# Antibody variants against a DUF3263 domain-containing protein

The target was a DUF3263 domain-containing protein from Tessaracoccus sp. OH4464_COT-324.

Target sequence: MVGNGANDWGQLSAHDAAVLDFEDSWDRTSSPKDQAIMERFGCSSAAYYQRLNLLLDDPAALSYKPVLVKRLLRLRSQRQVARGSELLR

Starting antibody Fv, with heavy (H:) and light (L:) chains each numbered sequentially: VH: EVQLLESGPGLVKPSQTLSLTCTVSGGSISSGGLYWSWIRQHPGKGLEWIGYITSSGSTNYNPSLKSRVAMSVDTSKNQFSLTLSSVTAADTAVYYCARRKRKSKQFRIWGQGTLVTVSS VL: DIQMTQSPSSLSASVGDRVTIACRASQSISLFLNWYQQKPGKAPKLLIYALDVLESGVPSRFSGSGSGTDFTLTISSVRPEDFATYFCQQGLTTPVTFGQGTKVDIK

The two are predicted to dock like this:
Amino acid sequence: MVGNGANDWGQLSAHDAAVLDFEDSWDRTSSPKDQAIMERFGCSSAAYYQRLNLLLDDPAALSYKPVLVKRLLRLRSQRQVARGSELLR
Amino acid sequence: EVQLLESGPGLVKPSQTLSLTCTVSGGSISSGGLYWSWIRQHPGKGLEWIGYITSSGSTNYNPSLKSRVAMSVDTSKNQFSLTLSSVTAADTAVYYCARRKRKSKQFRIWGQGTLVTVSS
Amino acid sequence: DIQMTQSPSSLSASVGDRVTIACRASQSISLFLNWYQQKPGKAPKLLIYALDVLESGVPSRFSGSGSGTDFTLTISSVRPEDFATYFCQQGLTTPVTFGQGTKVDIK
Repeated sequence: MVGNGANDWGQLSAHDAAVLDFEDSWDRTSSPKDQAIMERFGCSSAAYYQRLNLLLDDPAALSYKPVLVKRLLRLRSQRQVARGSELLR
Repeated sequence: EVQLLESGPGLVKPSQTLSLTCTVSGGSISSGGLYWSWIRQHPGKGLEWIGYITSSGSTNYNPSLKSRVAMSVDTSKNQFSLTLSSVTAADTAVYYCARRKRKSKQFRIWGQGTLVTVSS
Repeated sequence: DIQMTQSPSSLSASVGDRVTIACRASQSISLFLNWYQQKPGKAPKLLIYALDVLESGVPSRFSGSGSGTDFTLTISSVRPEDFATYFCQQGLTTPVTFGQGTKVDIK
């Protein structure tokens, strides 16, 4: 379990920490990312990104890797603005 | 898109019970991982978190109000409700329902608010 | 409970001014600080979360900064539509708590 000490929303699971570690360290020049995801986690890219998206809203994830999580939050926000998703807020 | 709307009496007499209902539209109250929340704002003042309820009926209340607060959820009506007992003039406020995700504590979806005045 | 204290309670600014609003937590809240804008007769609207991450659709003239217990909301060049009351809110512990608000009036 990886977490930032006691709080009222729980701790980061080992699997979720591994997802964040993989995302933070992944090197695009090594191999296709979809293949690396399947090899590392045994899941589809869609399932991986769905989980990663949930992690961005998790304060345990933000506490564990704040630079990574904030970067991804800003990218998600940019994609929402580009799609006009402000209408869905 | 999810929308929230507060309803209930705008005037309540001291010592009585304030009752409010929040109706959810454009989404289901039964969606998992959500905290259906009440927040109030006293006239010309800041915001006070009252508490939340989940679709399964789990609650968490502000300790300052816990002895007087109850919340309920009616999934068949897509509604959640607040009661606050033994009210005084200090309970006069605009009452908001709001929604947040269980894991994050920012409130992105709010109702329009309803003023409740406690007066003789 | 974590108390949040804002200053000033109110201020007046001209269009184009830089506006800063301070928020202090009674104990460290790490980076779990949110800012809301509230216009008269409306519900609060989330502006900034996680200390300095802008909510989708919020103009880049808004920024957040600070650390631990001392936080600042900055409007780099205030616009007429920024006339509103601003609230900070800690998102670390329950009960969630808000600052008392800072009213920004346009001169």

All structures and effects described here were computed rather than measured, and real binding may differ.

## CDR-L3, CDR-H3 and CDR-L1 near the target's aspartates

Against the target, the L:Thr94 to Asp mutant was predicted to perform on par with the starting design, which remained the current lead. In CDR-L3, the threonine had hydrogen-bonded to the target's loop residue Asp8 through both backbone and side chain. Aspartate kept only the backbone bond and placed a negative charge beside another. The lack of a clear penalty suggested that this side chain contributed little.

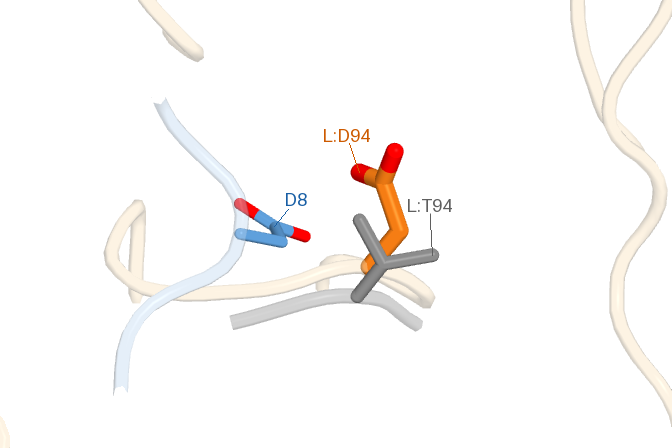
L:Thr94 to Asp beside target Asp8, with the old side chain in gray, the new one in orange and the target in blue. Each close-up shows one of several predicted models, with close polar atoms joined by dashes; the text counts only contacts that most of the models share.

The mutant combining H:Lys101 to Asn with L:Phe32 to Gly was classified as strongly affinity-reducing in the prediction and was dropped. The CDR-H3 lysine had rested against target Asp57 and formed a salt bridge with it, while the CDR-L1 phenylalanine had packed against Trp9, Pro59 and Leu62. With the charge and the aromatic ring both gone, the antibody could not be placed reliably. Either loss might have been responsible.

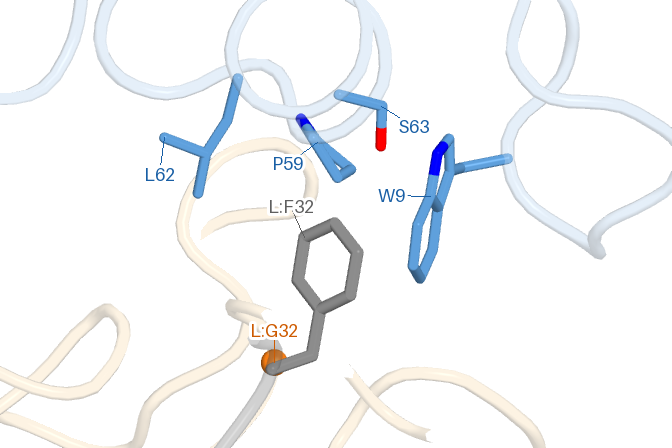
L:Phe32 to Gly, laid onto the earlier design's pose, with target Trp9, Pro59, Leu62 and Ser63.

Predicted affinity following H:Arg102 to Lys and H:Lys103 to Gly, both in CDR-H3, fell far below that of the current lead, and neither was kept. H:Arg102 had made no consistent contact, whereas H:Lys103 had lain against target Asp58 in a salt bridge. The mutant had no dependable binding mode. Glycine removed a charge and lysine offered fewer hydrogen-bond donors than arginine, but the two effects could not be separated.

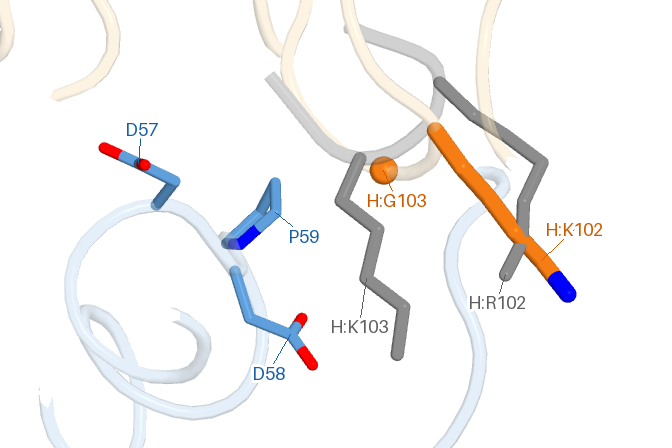
H:Arg102 to Lys and H:Lys103 to Gly, with target Asp57, Asp58 and Pro59.

The H:Lys101 to Gly mutant was predicted to perform far worse than the current lead and was discarded. This replacement alone removed the packing and salt bridge at target Asp57 and left the docking uncertain. Since the asparagine-containing mutant had also fared badly, a long, positive side chain appeared important here at this stage, although glycine might also have loosened the loop.

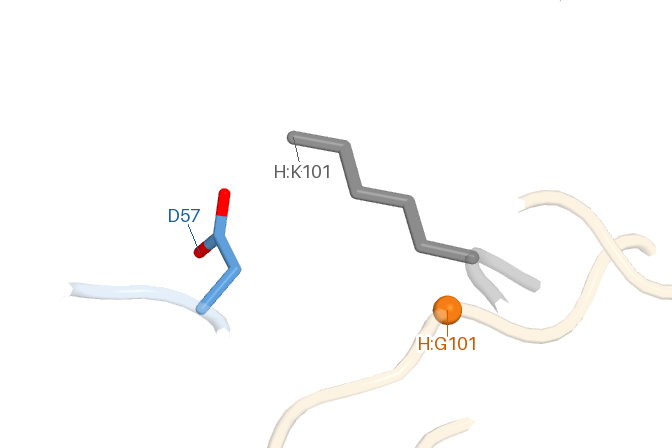
H:Lys101 to Gly, laid onto the earlier design's pose, with target Asp57.

## The light chain along the target's helices

L:Ser56 to Thr, in CDR-L2, was classified as affinity-enhancing by the model, and this mutant became the current lead. Serine had only grazed the target's helical residues Ser77, Gln80 and Val81. Threonine hydrogen-bonded to Ser77 and Gln80, perhaps because its branched side chain held the hydroxyl in a more suitable orientation. Elsewhere, the L:Thr94 side chain lost its bond to target Asp8, again suggesting that this bond was dispensable.

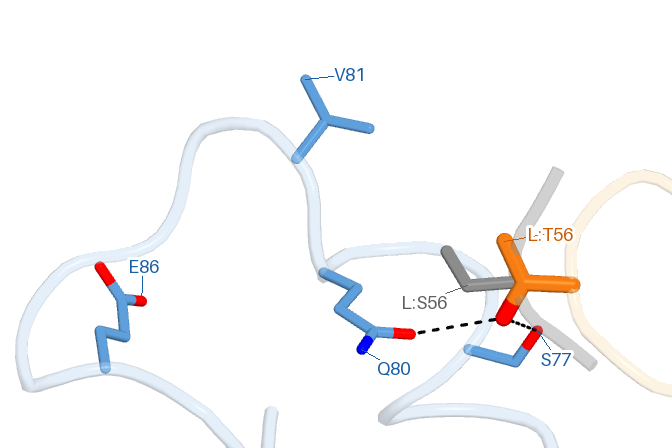
L:Ser56 to Thr, with target Ser77, Gln80, Val81 and Glu86.

After L:Leu31 to Lys and L:Glu55 to Gln, modelled affinity decreased sharply relative to the current lead, and the pair was set aside. The CDR-L1 leucine had packed against target Leu62, and the CDR-L2 glutamate had just brushed Ser77. No trustworthy complex emerged. Both replacements made the light chain more positive near a helix bearing the target's Lys70 and Arg74, so repulsion was plausible, but neither could be singled out.

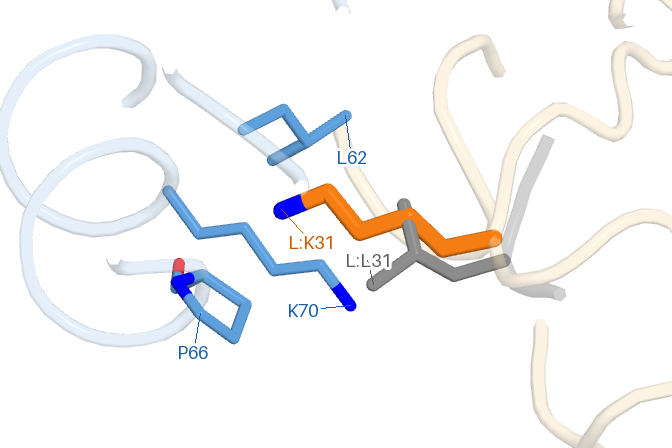
L:Leu31 to Lys, laid onto the earlier design's pose, with target Leu62, Pro66 and Lys70.

The L:Tyr49 to Leu mutant was expected to bind less well than the current lead and was not retained. This framework tyrosine, just before CDR-L2, had packed against target Leu73, which the shorter leucine hardly reached. Hydrophobic character alone therefore seemed insufficient without the ring's reach. The hydrogen bond from L:Thr94 to target Asp8 returned but did not make up the difference.

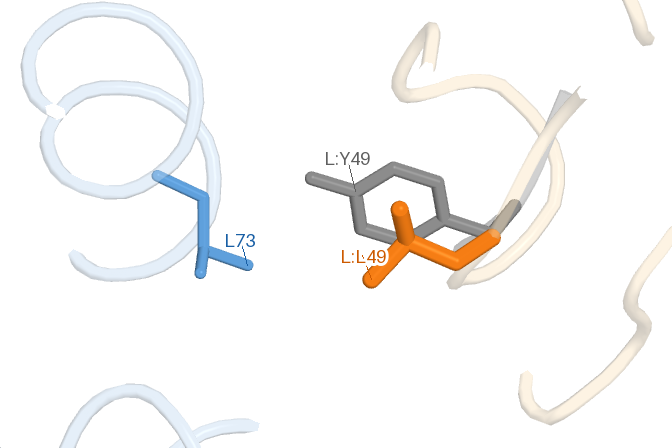
L:Tyr49 to Leu, with target Leu73.

## CDR-H3 and the light-chain loops

The mutant pairing H:Lys103 to Gly with L:Leu31 to Gln was classified as a predicted gain in affinity and became the current lead, with L:Thr56 carried along. H:Lys103 had packed against target Asp58 and Pro59 and formed a salt bridge with Asp58. Glycine instead made a backbone-to-backbone hydrogen bond with Asp57, while neighboring H:Arg102 took over the salt bridge and the Pro59 packing. L:Gln31 kept the leucine's contact with target Leu62, added Pro66 and hydrogen-bonded to Lys70, as suited a neutral amide beside a positive group. L:Tyr49 lost its packing on Leu73, and L:Thr56 its bond to Gln80.

Neither replacement could be credited alone. The same glycine had fared badly alongside H:Lys102, so its effect evidently depended on the surrounding sequence.

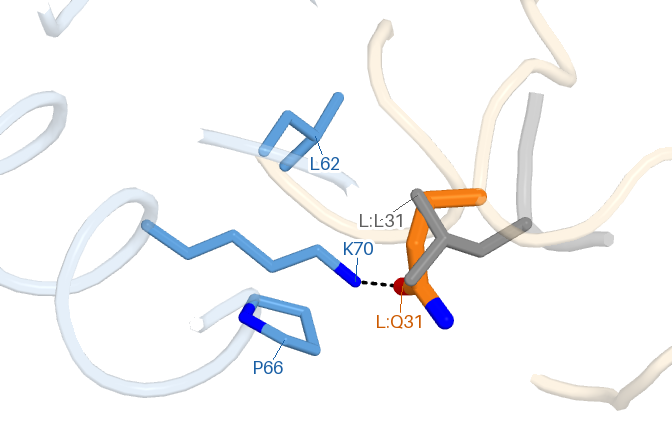
L:Leu31 to Gln, with target Leu62, Pro66 and Lys70.

Computed affinity following H:Lys105 to Arg decreased, and the current lead kept its lysine. That CDR-H3 residue had formed a salt bridge with target Asp8. Arginine instead packed against Trp9 and Ser63 and hydrogen-bonded to Ser63 and the Asn4 backbone, and the antibody shifted. H:Arg100 gained contact with Trp9, and H:Arg102 with Gly10 and the Gln11 backbone. However, H:Arg102 left Pro59, H:Gly103 lost its bond to Asp57, and L:Gln31 left Leu62. Despite having the same charge, the bulkier group seemed to trade established contacts for less useful ones.

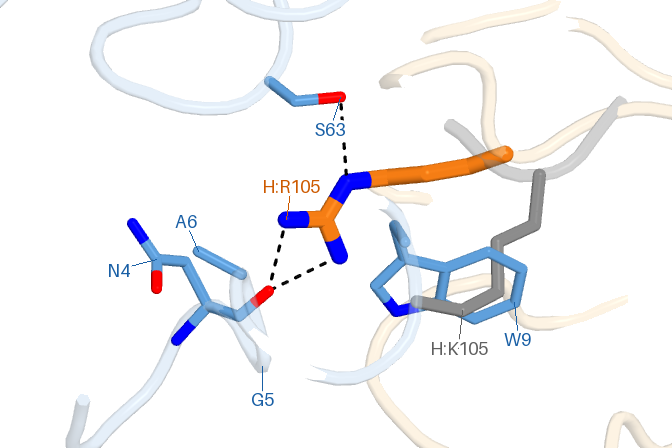
H:Lys105 to Arg, with the old binder laid onto the new pose beside target Asn4, Gly5, Ala6, Trp9 and Ser63.

The L:Leu51 to Asp mutant was predicted to match the current lead and was not adopted. Both side chains at this CDR-L2 position made only glancing contact with target Lys70, so the added negative charge yielded no salt bridge. The binding position shifted, with L:Thr56 regaining its bond to Gln80 and L:Gln31 losing contact with Pro66, changes that may have offset each other.

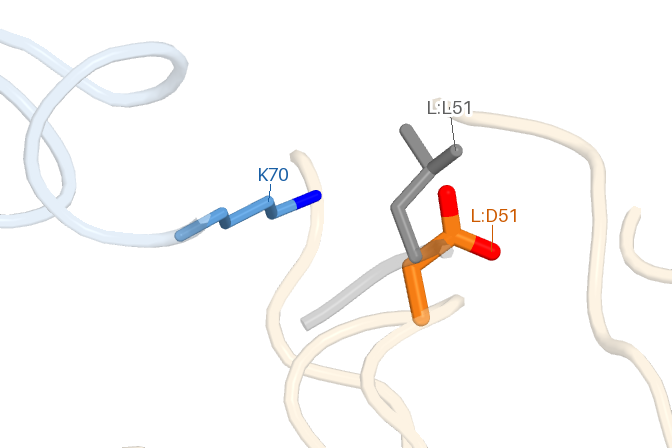
L:Leu51 to Asp, with target Lys70.

H:Arg102 to Gln was classified as affinity-neutral in the model, and the arginine stayed. Glutamine gave up the salt bridge with target Asp58 but still packed against Pro59. In this version of CDR-H3, the charge pair thus appeared to add little.

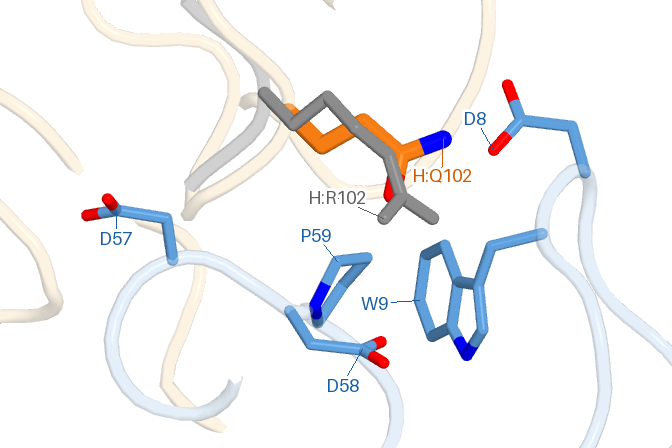
H:Arg102 to Gln, with target Asp8, Trp9, Asp57, Asp58 and Pro59.

Predicted affinity was maintained following L:Thr93 to Val, and the current lead was left unchanged. Threonine and valine are nearly the same shape, and both rested against target Ala6 from CDR-L3. The hydroxyl seemed unnecessary for this small nonpolar contact.

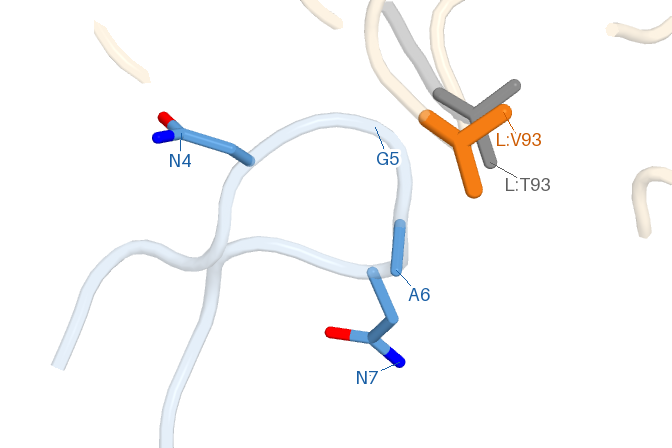
L:Thr93 to Val, with target Asn4, Gly5, Ala6 and Asn7.

## Positions bordering the interface

The H:Ser104 to Thr mutant was predicted to outperform the current lead and took its place. Serine had made no lasting contact with the target, and threonine came only lightly against Leu62. So slight a contact did not readily explain the gain, although the branched side chain may have steadied CDR-H3 beside the flexible H:Gly103.

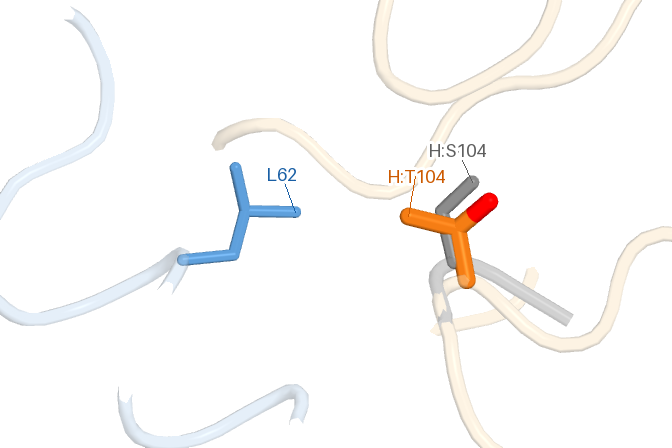
H:Ser104 to Thr, with target Leu62.

L:Val96 to Lys was classified as a large predicted loss of affinity and was rejected. The CDR-L3 valine had not contacted the target consistently, yet with lysine no reliable docking was found. Lost target contacts could not account for this. Because this position commonly lies where the heavy and light chains meet, a charge there may have disturbed the support for the lysine- and arginine-rich CDR-H3.

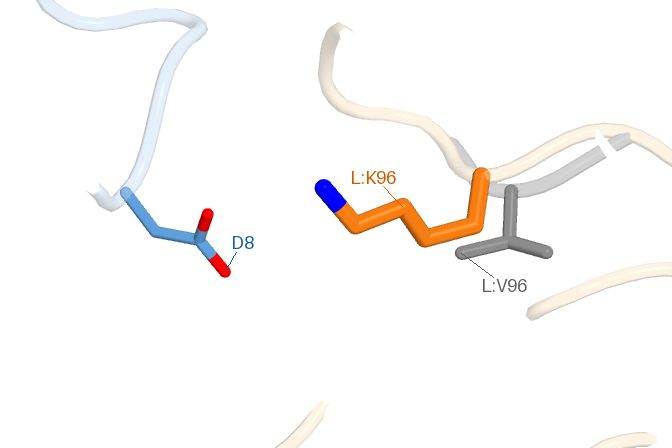
L:Val96 to Lys, with target Asp8.

With L:Glu55 to Gln and L:Val96 to Lys together, expected affinity was far lower than for the current lead, and both were discarded. Neither original residue had a stable target contact. The antibody adopted a different orientation, in which L:Gln55 skimmed target Asn7 and Trp9 while L:Lys96 still found no steady partner. The lysine had been damaging by itself, so the glutamine's own effect remained unresolved.

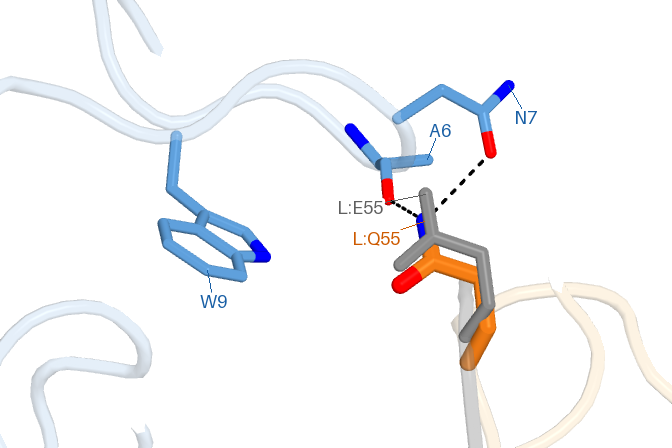
L:Glu55 to Gln, with the old binder laid onto the new pose beside target Ala6, Asn7 and Trp9.

## The interface as a whole

The best design carried H:Lys103 to Gly, H:Ser104 to Thr, L:Leu31 to Gln and L:Ser56 to Thr. It was predicted to bind far better than the starting antibody, with a confidently modelled interface.

Final sequence: VH: EVQLLESGPGLVKPSQTLSLTCTVSGGSISSGGLYWSWIRQHPGKGLEWIGYITSSGSTNYNPSLKSRVAMSVDTSKNQFSLTLSSVTAADTAVYYCARRKRGTKQFRIWGQGTLVTVSS VL: DIQMTQSPSSLSASVGDRVTIACRASQSISQFLNWYQQKPGKAPKLLIYALDVLETGVPSRFSGSGSGTDFTLTISSVRPEDFATYFCQQGLTTPVTFGQGTKVDIK

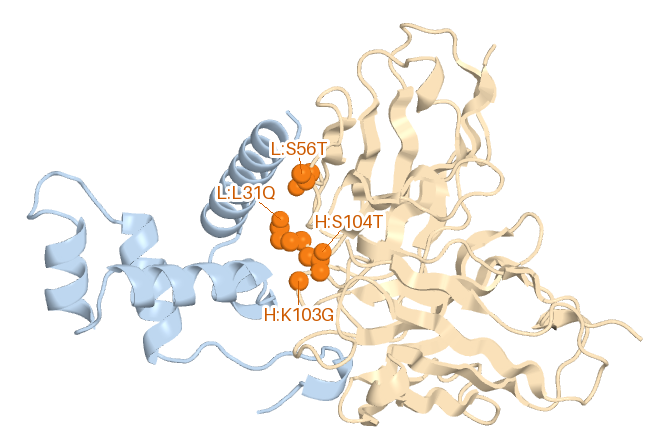
The whole final complex, with the target in pale blue, the binder in pale orange and side chains that differ from the start as orange spheres.

Overall, the predictions favored a binder matched to the target's acidic, nonpolar and basic patches. On the acidic side, they favored lysine at H:105 for Asp8, glycine at H:103 bonding to the Asp57 backbone, and threonine at H:104. Either arginine or glutamine at H:102 served to pack against Pro59. The nonpolar patch of Trp9, Pro59 and Leu62 was covered by aromatic L:Phe32, with L:Leu92 also on Trp9.

On the basic side, the favored design offered neutral L:Gln31 and the L:Ala50 backbone as hydrogen-bond partners for Lys70. Acidic L:Asp52 paired with Lys70 and Arg74, and L:Val53 packed against both, although L:50, L:52, L:53 and L:92 were never varied. Further along, threonine at L:56 supplied a hydroxyl for Ser77.

The predictions argued against glycine at H:101 and leucine at L:49, though the original residues were no longer prominent contacts in the final complex. They also disfavored arginine at H:105, lysine at L:96 and, less certainly, added positive charge facing the target's basic helix.